# Reading a nanobody interface on an FMN reductase-like protein

The starting design is a 118-residue nanobody, modelled against a patch of helices and an adjoining loop on an NADPH-dependent FMN reductase-like domain-containing protein from Alteromonadaceae.

Target sequence: MKVAVICGSQRKSSQTAKVGQYAVNHLTDLGHDTYFLDLAVHPLTNFDDSFWSEPSGTLQTQWQPISDELKSADALIVITPDWHGMVPSCLKNFFLYCGVKETANKPGLIIALSASTGGYLPVAELRISSSKNNRICWIPDHLIIRNVKACFNTPCPSEDKDDTYIQARFSHSLGLLLQYAVGLSGVRESAVADYKTYPFGM

Starting nanobody: QVQLQESGGGLVQAGGSLRLSCTTSGFDISKSFYSWFRQAPGEEREFVGRIDVVFGLTRYADSVKGRFTISRDNAKNTFYLQMNSLKTEDTAVYYCAAFDLRTRELYWGQGTQVTVSS

Predicted starting complex, target first:
């Protein structure tokens, strides 16, 4: 399979990118293809209506290579820090670009990061706001990695019980994501998934 | 009580092979993460390899990759480290470790000595 790993931090050398690279390495060891997008390294211009009104404009030109990578992906892992209890603006902006071709009926795993005890509010924000026209299928599991500076620093933690547990939890949630990717391919191939007739969600 | 016991250590010539066993009791081996670590004299304990219970994916330290293989036998509550093409730098005390996903506790064996002579 191909899995898109989206790092939704605006900070270079972020904890989000660290966890994203761990996910890419894990998927590669399983024999899967990946697309890694770090929004701090490849920022998207703030979305506006020129995306629709200017088909050869800057927004469409910038988006096209990312769109091509997402179209061929079977699943998404979306990694977000908890900034003020919100997802960062770059990640919200990314989802404004996404449409049926990129994300519809694809499973998504949310990984939220916190330096301390937060992380739940970004998960809730993504689950309530990403379904109408993105049509992404967030799986019924997610990760909240608290004290993230102490986690995912090695591929196999030696004696840190919390890092060992959260890495095991990652393997479990990834296994679930990949099973949903198998199941949801049937949904995308079905005649019921007719977005020519029903182009807009509610 | 959770217990881990390593066995199969000993003296072996460089280029030889050795198989370590870790027998477990007091928990379900099919529901735990299993790892091998080693510690040479005067060195910090280092990771050797792990088996992932979700995928059966094995991971190895770069220093042993291609030479060492982890496996398990759930019926015997035992997991193994097959060590091939041994080098003198593989000389260490080898520890098995198990992480119980239900209790989130990490358990260690007592260690078994492996000595590789030139």
């Amino acid at each position: 399979m191909k899995v898109a790993v989206i790092c939704g931090s605006q900070r270079k050398s972020s904890q989000t990118a660290k966890v994203g690279q761990y996910a890419v390495n894990h998927l590669t060891d399983l024999g899967h293809d990946t697309y890694f997008l770090d929004l701090a390294v490849h920022p998207l211009t703030n979305f506006d209506d020129s995306f629709w009104s200017e088909p050869s404009g800057t927004l469409q030109t910038q988006w096209q290579p990312i769109s091509d990578e997402l179209k061929s992906a079977d699943a998404l892992i979306v990694i977000t820090p908890d900034w003020h209890g919100m997802v960062p603006s770059c990640l919200k902006n990314f989802f404004l670009y996404c449409g049926v071709k990129e994300t519809a009926n694809k499973p998504g795993l949310i990984i939220a990061l916190s330096a301390s005890t937060g992380g739940y509010l970004p998960v809730a924000e993504l689950r309530i706001s990403s379904s109408k026209n993105n049509r992404i299928c967030w799986i019924p599991d997610h990760l909240i990695i608290r004290n993230v500076k102490a986690c995912f620093n090695t591929p196999c933690p030696s004696e840190d019980k919390d890092d060992t547990y959260i890495q095991a939890r990652f393997s479990h949630s990834l296994g679930l994501l990949l099973q949903y990717a198998v199941g949801l391919s049937g949904v995308r191939e079905s005649a019921v998934a007719d977005y020519k007739t029903y182009p807009f969600g509610m | 009580q959770v217990q881990l016991q390593e066995s199969g250590g000993g003296l072996v010539q460089a280029g030889g092979s050795l198989r370590l066993s870790c027998t477990t009791s007091g928990f379900d081996i099919s529901k735990s993460f299993y790892s091998w670590f080693r510690q040479a004299p005067g060195e910090e304990r280092e990771f050797v390899g792990r088996i992932d219970v979700v995928f059966g994916l094995t991971r190895y330290a770069d220093s042993v990759k291609g030479r060492f293989t982890i496996s398990r036998d759930n019926a015997k509550n035992t997991f193994y480290l097959q060590m091939n093409s041994l080098k003198t730098e593989d000389t260490a005390v080898y520890y098995c470790a198990a992480f119980d996903l239900r209790t989130r506790e990490l358990y260690w064996g007592q260690g078994t000595q492996v000595t590789v002579s030139s």

Every structure and binding outcome here comes from computation, not experiment. Residues are numbered sequentially along each chain, without an antibody numbering scheme.

The nanobody's CDR2 loop lays F55 across a leucine-rich patch, while D52 hydrogen-bonds to target S171. In CDR1, F33 meets target A168. CDR3 gathers around target K161, T164 and Y165, and framework residues F37, R45, F47 and W108 line the target loop from C156 to E159.

Each trial mutates the working design, meaning the best nanobody so far, and is judged against it.

## CDR2 and the surface around target S171

Trial 1: What happens when D52L replaces a CDR2 aspartate with leucine?

Result: Predicted affinity falls, and D52 stays. Aspartate hydrogen-bonds to target S171, which leucine's hydrocarbon side chain cannot do. That loss is a plausible cause, but the variant's placement is too uncertain to show what leucine does instead.

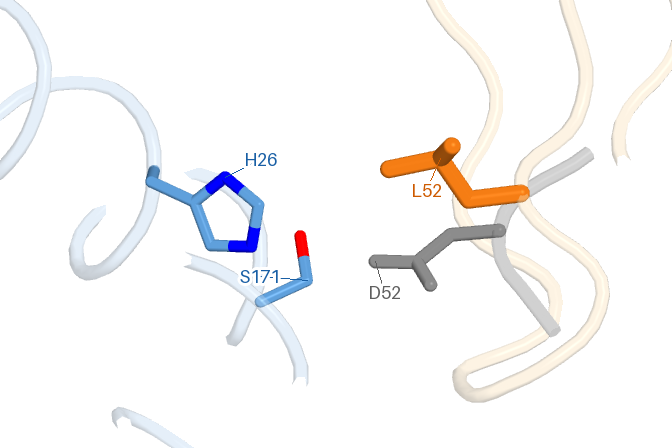
D52L near target H26 and S171, with the old side chain in gray, the new one in orange and target residues in blue. Only one of the repeated predictions is pictured each time, with dashes for its possible hydrogen bonds; only those that persist from model to model count as bonds in the text.

Trial 2: How does F55N, a small amide in place of an aromatic ring, fare?

Result: Predicted affinity is about unchanged, and the working design keeps F55. The ring covers target L30, S171, L174, G175 and L178. Asparagine retains only L30 from that patch but hydrogen-bonds to target H26, which may compensate for the lost hydrophobic contact.

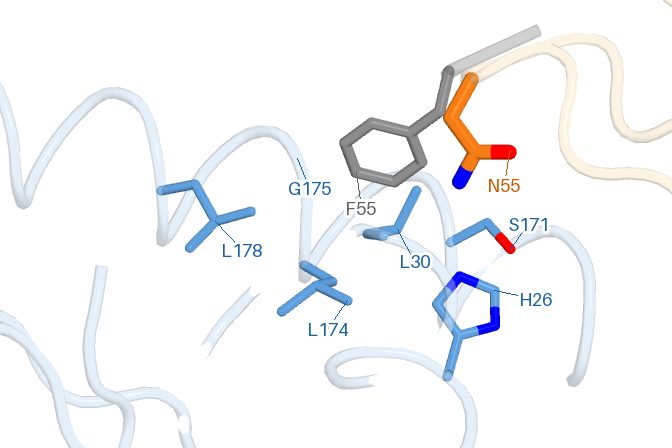
F55N with target H26, L30, S171, L174, G175 and L178.

## Along the target helix from K161 to S171

Trial 3: What do F99V and R104V do together in CDR3?

Result: The pair is predicted to destabilize the complex greatly and is dropped. F99 ordinarily rests against target K161, T164 and Y165, with R104 also touching Y165. Short, branched valines may fit this surface poorly, although the model yields no dependable arrangement to inspect.

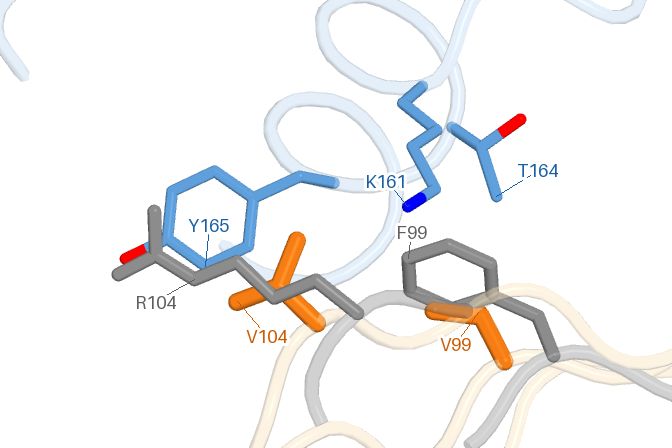
F99V and R104V beside target K161, T164 and Y165.

Trial 4: What if R104V is paired with F99S?

Result: This version comes out roughly level in the prediction and is not adopted. S99 touches only target T164, and V104 still reaches Y165. Elsewhere, binder F33, R45 and L101 gain contact with target Q167, E159 and Y165, respectively, while R59 loses its hydrogen bond to the backbone of target P155.

Only position 99 separates this variant from the previous one, so serine suits it much better than valine in this setting. A ring is not essential here, perhaps because a small, unbranched residue lets its neighbors settle closer.

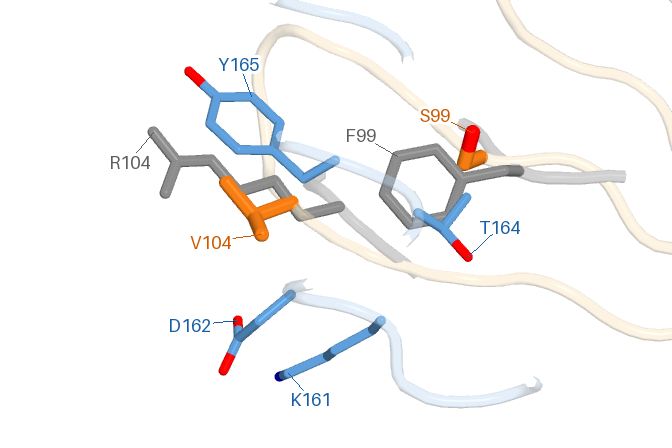
F99S and R104V with target K161, D162, T164 and Y165.

Trial 5: Back in CDR2, what is the effect of D52Q?

Result: The mutation is predicted to diminish binding, so aspartate remains. Glutamine could in principle hydrogen-bond to target S171, but it is longer and uncharged, and the variant cannot be placed reliably. Together with D52L, this suggests that aspartate's particular reach or charge matters.

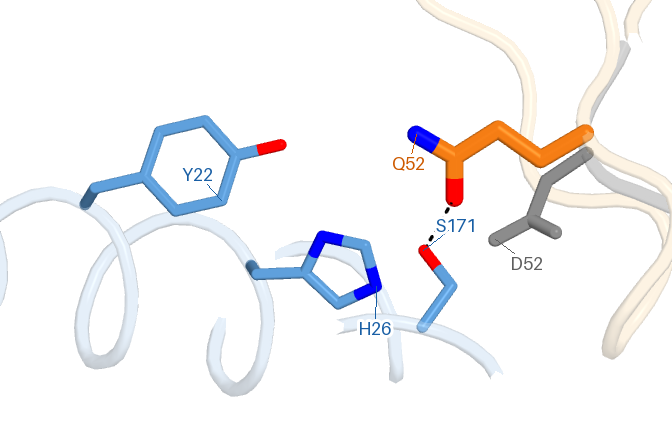
D52Q near target Y22, H26 and S171.

## Where CDR3 meets target E159 and T164

Trial 6: What comes of exchanging leucine for an aromatic ring with L106F?

Result: Predicted affinity rises sharply, and L106F enters the working design. Leucine touches target E159 and K161. Phenylalanine keeps those partners and also reaches T164, so its broad, flat ring probably fills the junction of loop and helix better. Even charged and polar residues have carbon atoms for a ring to lie against.

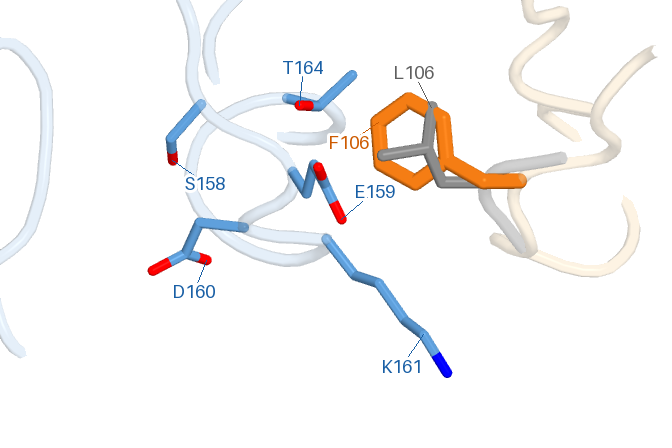
L106F among target S158, E159, D160, K161 and T164.

Trial 7: How do V54R and F106Y perform together?

Result: They come out behind in the prediction, and neither is kept. R54 hydrogen-bonds to target H172 but gives up valine's contact with S171. Y106 hydrogen-bonds to target T164 but leaves K161. Binder F55 also slips away from target L174 and L178. The new hydrogen bonds seem not to repay the lost packing, though either mutation could be responsible.

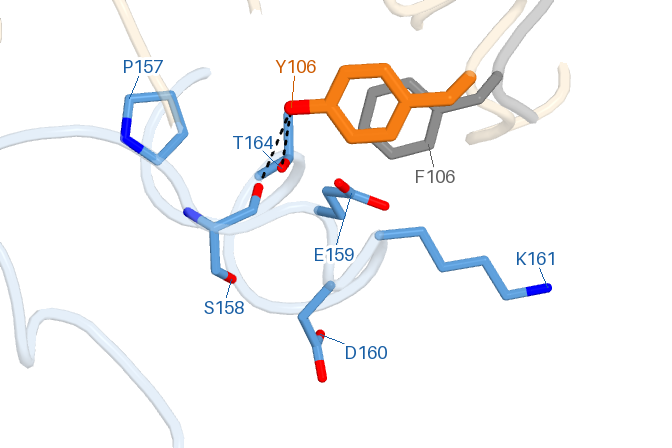
F106Y beside target residues P157 through K161 and T164.

## The span from CDR2 to CDR3

Trial 8: What follows when R50A and L57A shorten two CDR2 side chains?

Result: The pair is predicted to destabilize the complex and is set aside. A50 still touches target P157 but lacks arginine's hydrogen bond to Q167. A57 keeps target L30 while losing H26 and D29. Binder R59 picks up a hydrogen bond to target Q167, apparently too little to offset the reduced coverage.

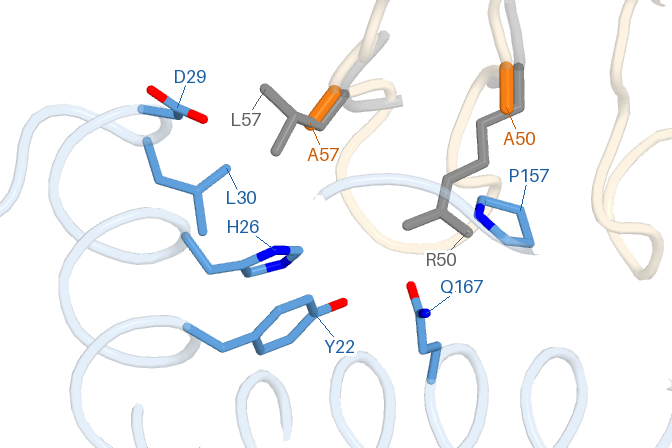
R50A and L57A with target Y22, H26, D29, L30, P157 and Q167.

Trial 9: What happens when V54W adds bulk to CDR2 and F99L removes some from CDR3?

Result: Predicted affinity falls, leaving the working design as it is. Tryptophan touches target S171 and H172, just as valine does. Leucine preserves the contacts of F99 with target T164 and Y165 but misses K161. The extra bulk finds no new partner while CDR3 loses one, which may explain the combined outcome.

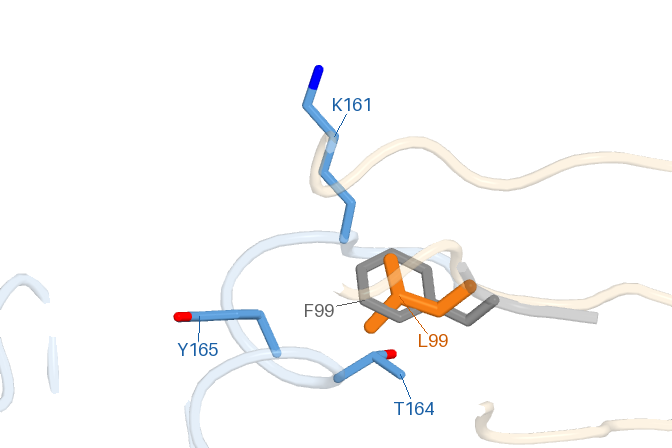
F99L against target K161, T164 and Y165.

## Around target A168, P157 and K161

Trial 10: What do S32H in CDR1 and L101M in CDR3 change?

Result: Together they are predicted to boost binding greatly, and both are carried forward. L101 only grazes target Y165 and A168, whereas the longer, more flexible methionine settles against both and extends to R169. Neither serine nor histidine at binder position 32 holds a consistent contact in this comparison. Binder F37 gains contact with target S158, and R59 loses a hydrogen bond to target H26. Methionine's fit is the most visible explanation, but its contribution is not isolated.

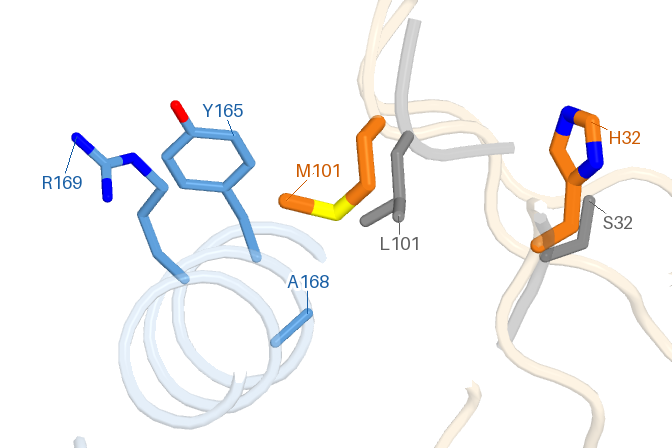
S32H and L101M with target Y165, A168 and R169.

Trial 11: How does the interface respond to the shorter side chains of R59N and E105D?

Result: The variant comes out ahead in the prediction and becomes the working design. R59, which by now forms a salt bridge with target D29, gives way to an asparagine resting on target P157. D105 preserves glutamate's salt bridge with target K161 and also nestles against that lysine, while binder F106 loses touch with it. A snugger fit may outweigh the lost charge pair, though the credit cannot be divided.

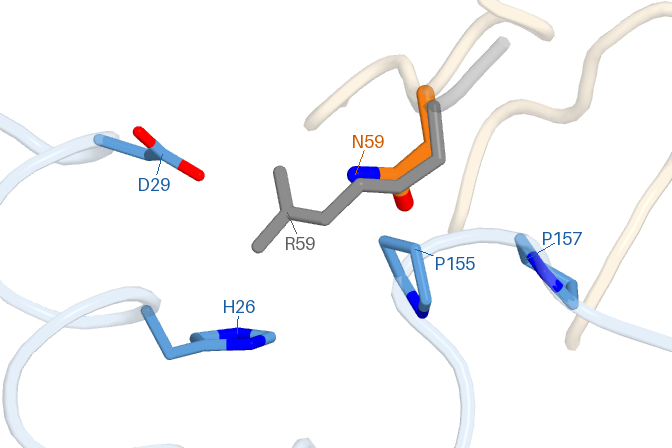
R59N near target H26, D29, P155 and P157.

## The leucine patch and the surface around target Y165

Trial 12: What is the effect of combining F55E with R104Y?

Result: Predicted affinity falls steeply, and both are discarded. In the working design, F55 covers the target's leucine patch, and R104 both lies against and hydrogen-bonds to target Y165. The variant has no trustworthy bound geometry. Putting a charged glutamate among leucines is likely to be costly, but the tyrosine may contribute too.

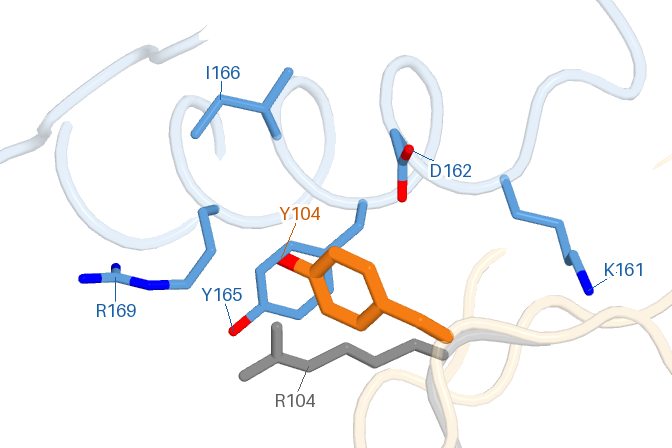
R104Y, laid onto the earlier design's pose, with target K161, D162, Y165, I166 and R169.

Trial 13: Where do L57I and F99N leave the design?

Result: It comes out far behind in the prediction, so L57 and F99 stay. L57 normally meets target H26, D29 and L30, while F99 spans target K161, T164 and Y165. Isoleucine branches closer to the backbone, and asparagine replaces a ring with a polar amide. Either could disturb the fit, but without a reliable model of the complex the cause remains open.

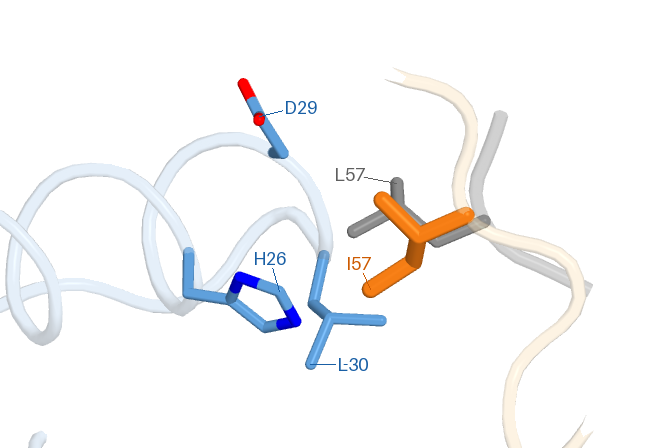
L57I beside target H26, D29 and L30.

Trial 14: How do the aromatic substitutions F33Y and R104F fare?

Result: They are predicted to destabilize the complex severely and are not retained. F33 now touches target T164, Q167 and A168, of which tyrosine keeps only A168. F104 contacts target K161, D162 and Y165 but cannot make arginine's hydrogen bond. Binder H32 also loses a contact it has in the working design, with target A168.

Binder F47, R50 and F55 gain contacts with target C156, P155 and H26, respectively. These scattered changes suggest a shifted interface, possibly because the added hydroxyl has little room.

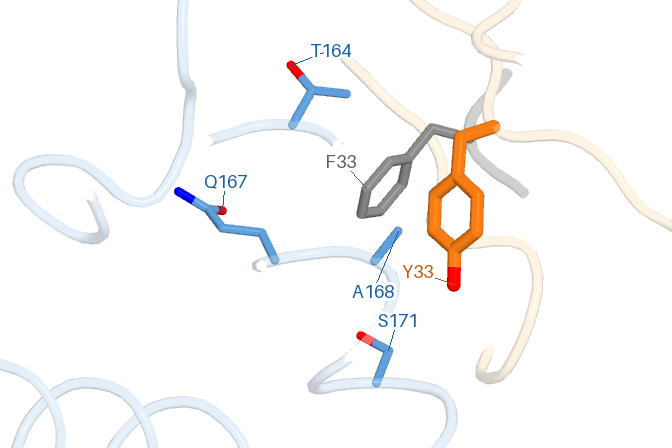
F33Y with target T164, Q167, A168 and S171.

Trial 15: What do the neighboring mutations V54L and F55R do?

Result: The pair is predicted to diminish binding and is left out. Valine only brushes target S171, H172 and G175 at this stage, and leucine makes firmer contact with H172. Arginine, however, retains only target L30 from the patch under F55. Since F55N gives up similar packing without a net penalty, the difference may lie in arginine's charge, the absent hydrogen bond to target H26, or V54L.

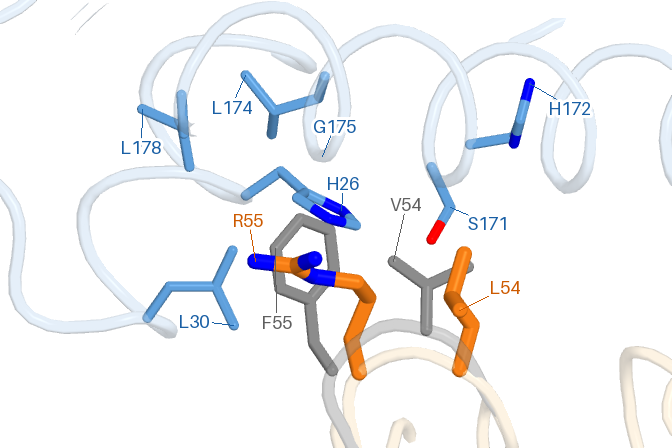
V54L and F55R with target H26, L30, S171, H172, L174, G175 and L178.

## The helix face at target T164, A168 and S171

Trial 16: What happens with H32W and D52N?

Result: Predicted affinity falls markedly, so H32 and D52 remain. Tryptophan does not maintain histidine's contact with target A168, while asparagine keeps the hydrogen bond to target S171. Binder F33 loses target T164 and Q167, and F47 moves from target P157 to C156. Binder V54 and F106 gain target H172 and K161, respectively. The bulky tryptophan may displace its neighbor F33, or position 52 may need its charge as well as its hydrogen bond.

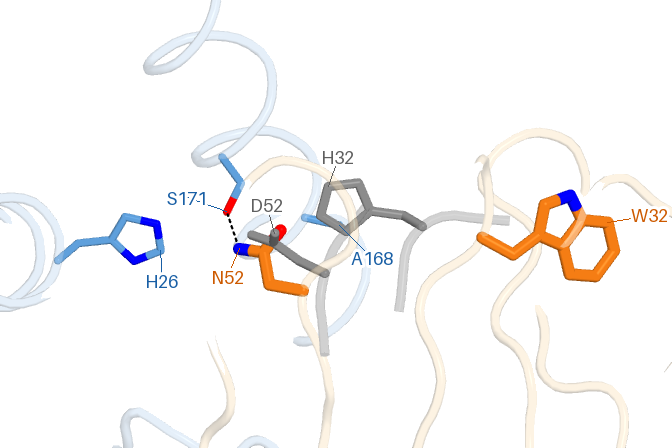
H32W and D52N near target H26, A168 and S171.

Trial 17: How does F106I, a branched aliphatic side chain in place of the ring, compare?

Result: It is predicted to diminish binding greatly, and F106 stays. Isoleucine touches target E159 and K161 but misses T164, just as the original leucine does. Binder F47 again shifts from target P157 to C156. This single mutation supports the idea that a ring reaching target T164 is valuable.

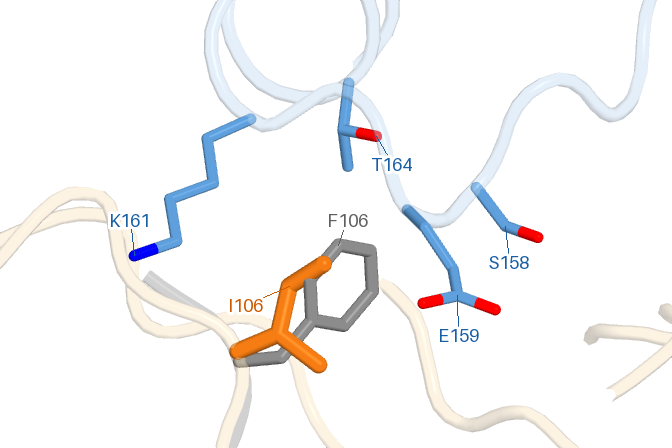
F106I beside target S158, E159, K161 and T164.

## What this target surface favors

The best design overall comes from trial 11 and carries S32H, R59N, L101M, E105D and L106F. It comes out far ahead of the start in the prediction, with a confidently modelled interface.

Final nanobody: QVQLQESGGGLVQAGGSLRLSCTTSGFDISKHFYSWFRQAPGEEREFVGRIDVVFGLTNYADSVKGRFTISRDNAKNTFYLQMNSLKTEDTAVYYCAAFDMRTRDFYWGQGTQVTVSS

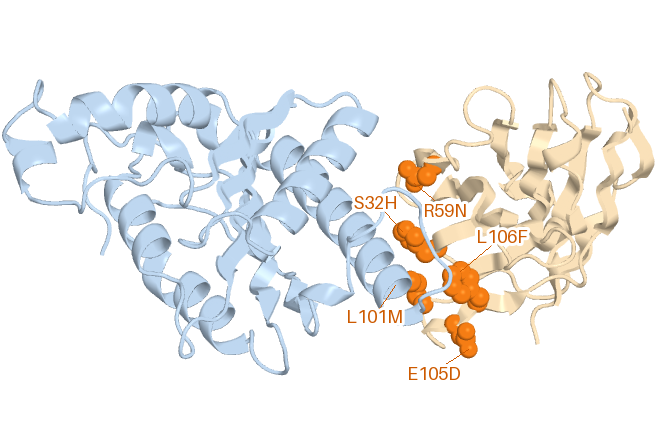
The whole final complex, with the target in pale blue, the binder in pale orange and side chains that differ from the start as orange spheres.

The predictions speak most clearly about binder positions 106 and 52. At 106 they favor phenylalanine, bridging target E159 and T164, over leucine or isoleucine. At 52 they favor a short, charged aspartate facing target S171 over leucine or glutamine.

Evidence from paired mutations is less specific. It favors flexible M101 against target Y165, A168 and R169, accompanied by H32, and acidic D105 beside target K161, accompanied by N59. It also supports keeping F33 on the helix, R50 hydrogen-bonded to target Q167, and L57 beside target L30. F99 and R104 cover target Y165, although a serine and valine pair is tolerated in the starting design. Likewise, the leucine patch accepts phenylalanine or neutral asparagine at binder position 55.

The combinations to avoid in these predictions put a charge at binder position 55, enlarge 54, add a hydroxyl to the rings at 33 or 106, place tryptophan at 32, or put valine, leucine or asparagine at 99. Overall, the modelled target favors close nonpolar packing along its helices, supported by short acidic side chains facing its S171 and K161.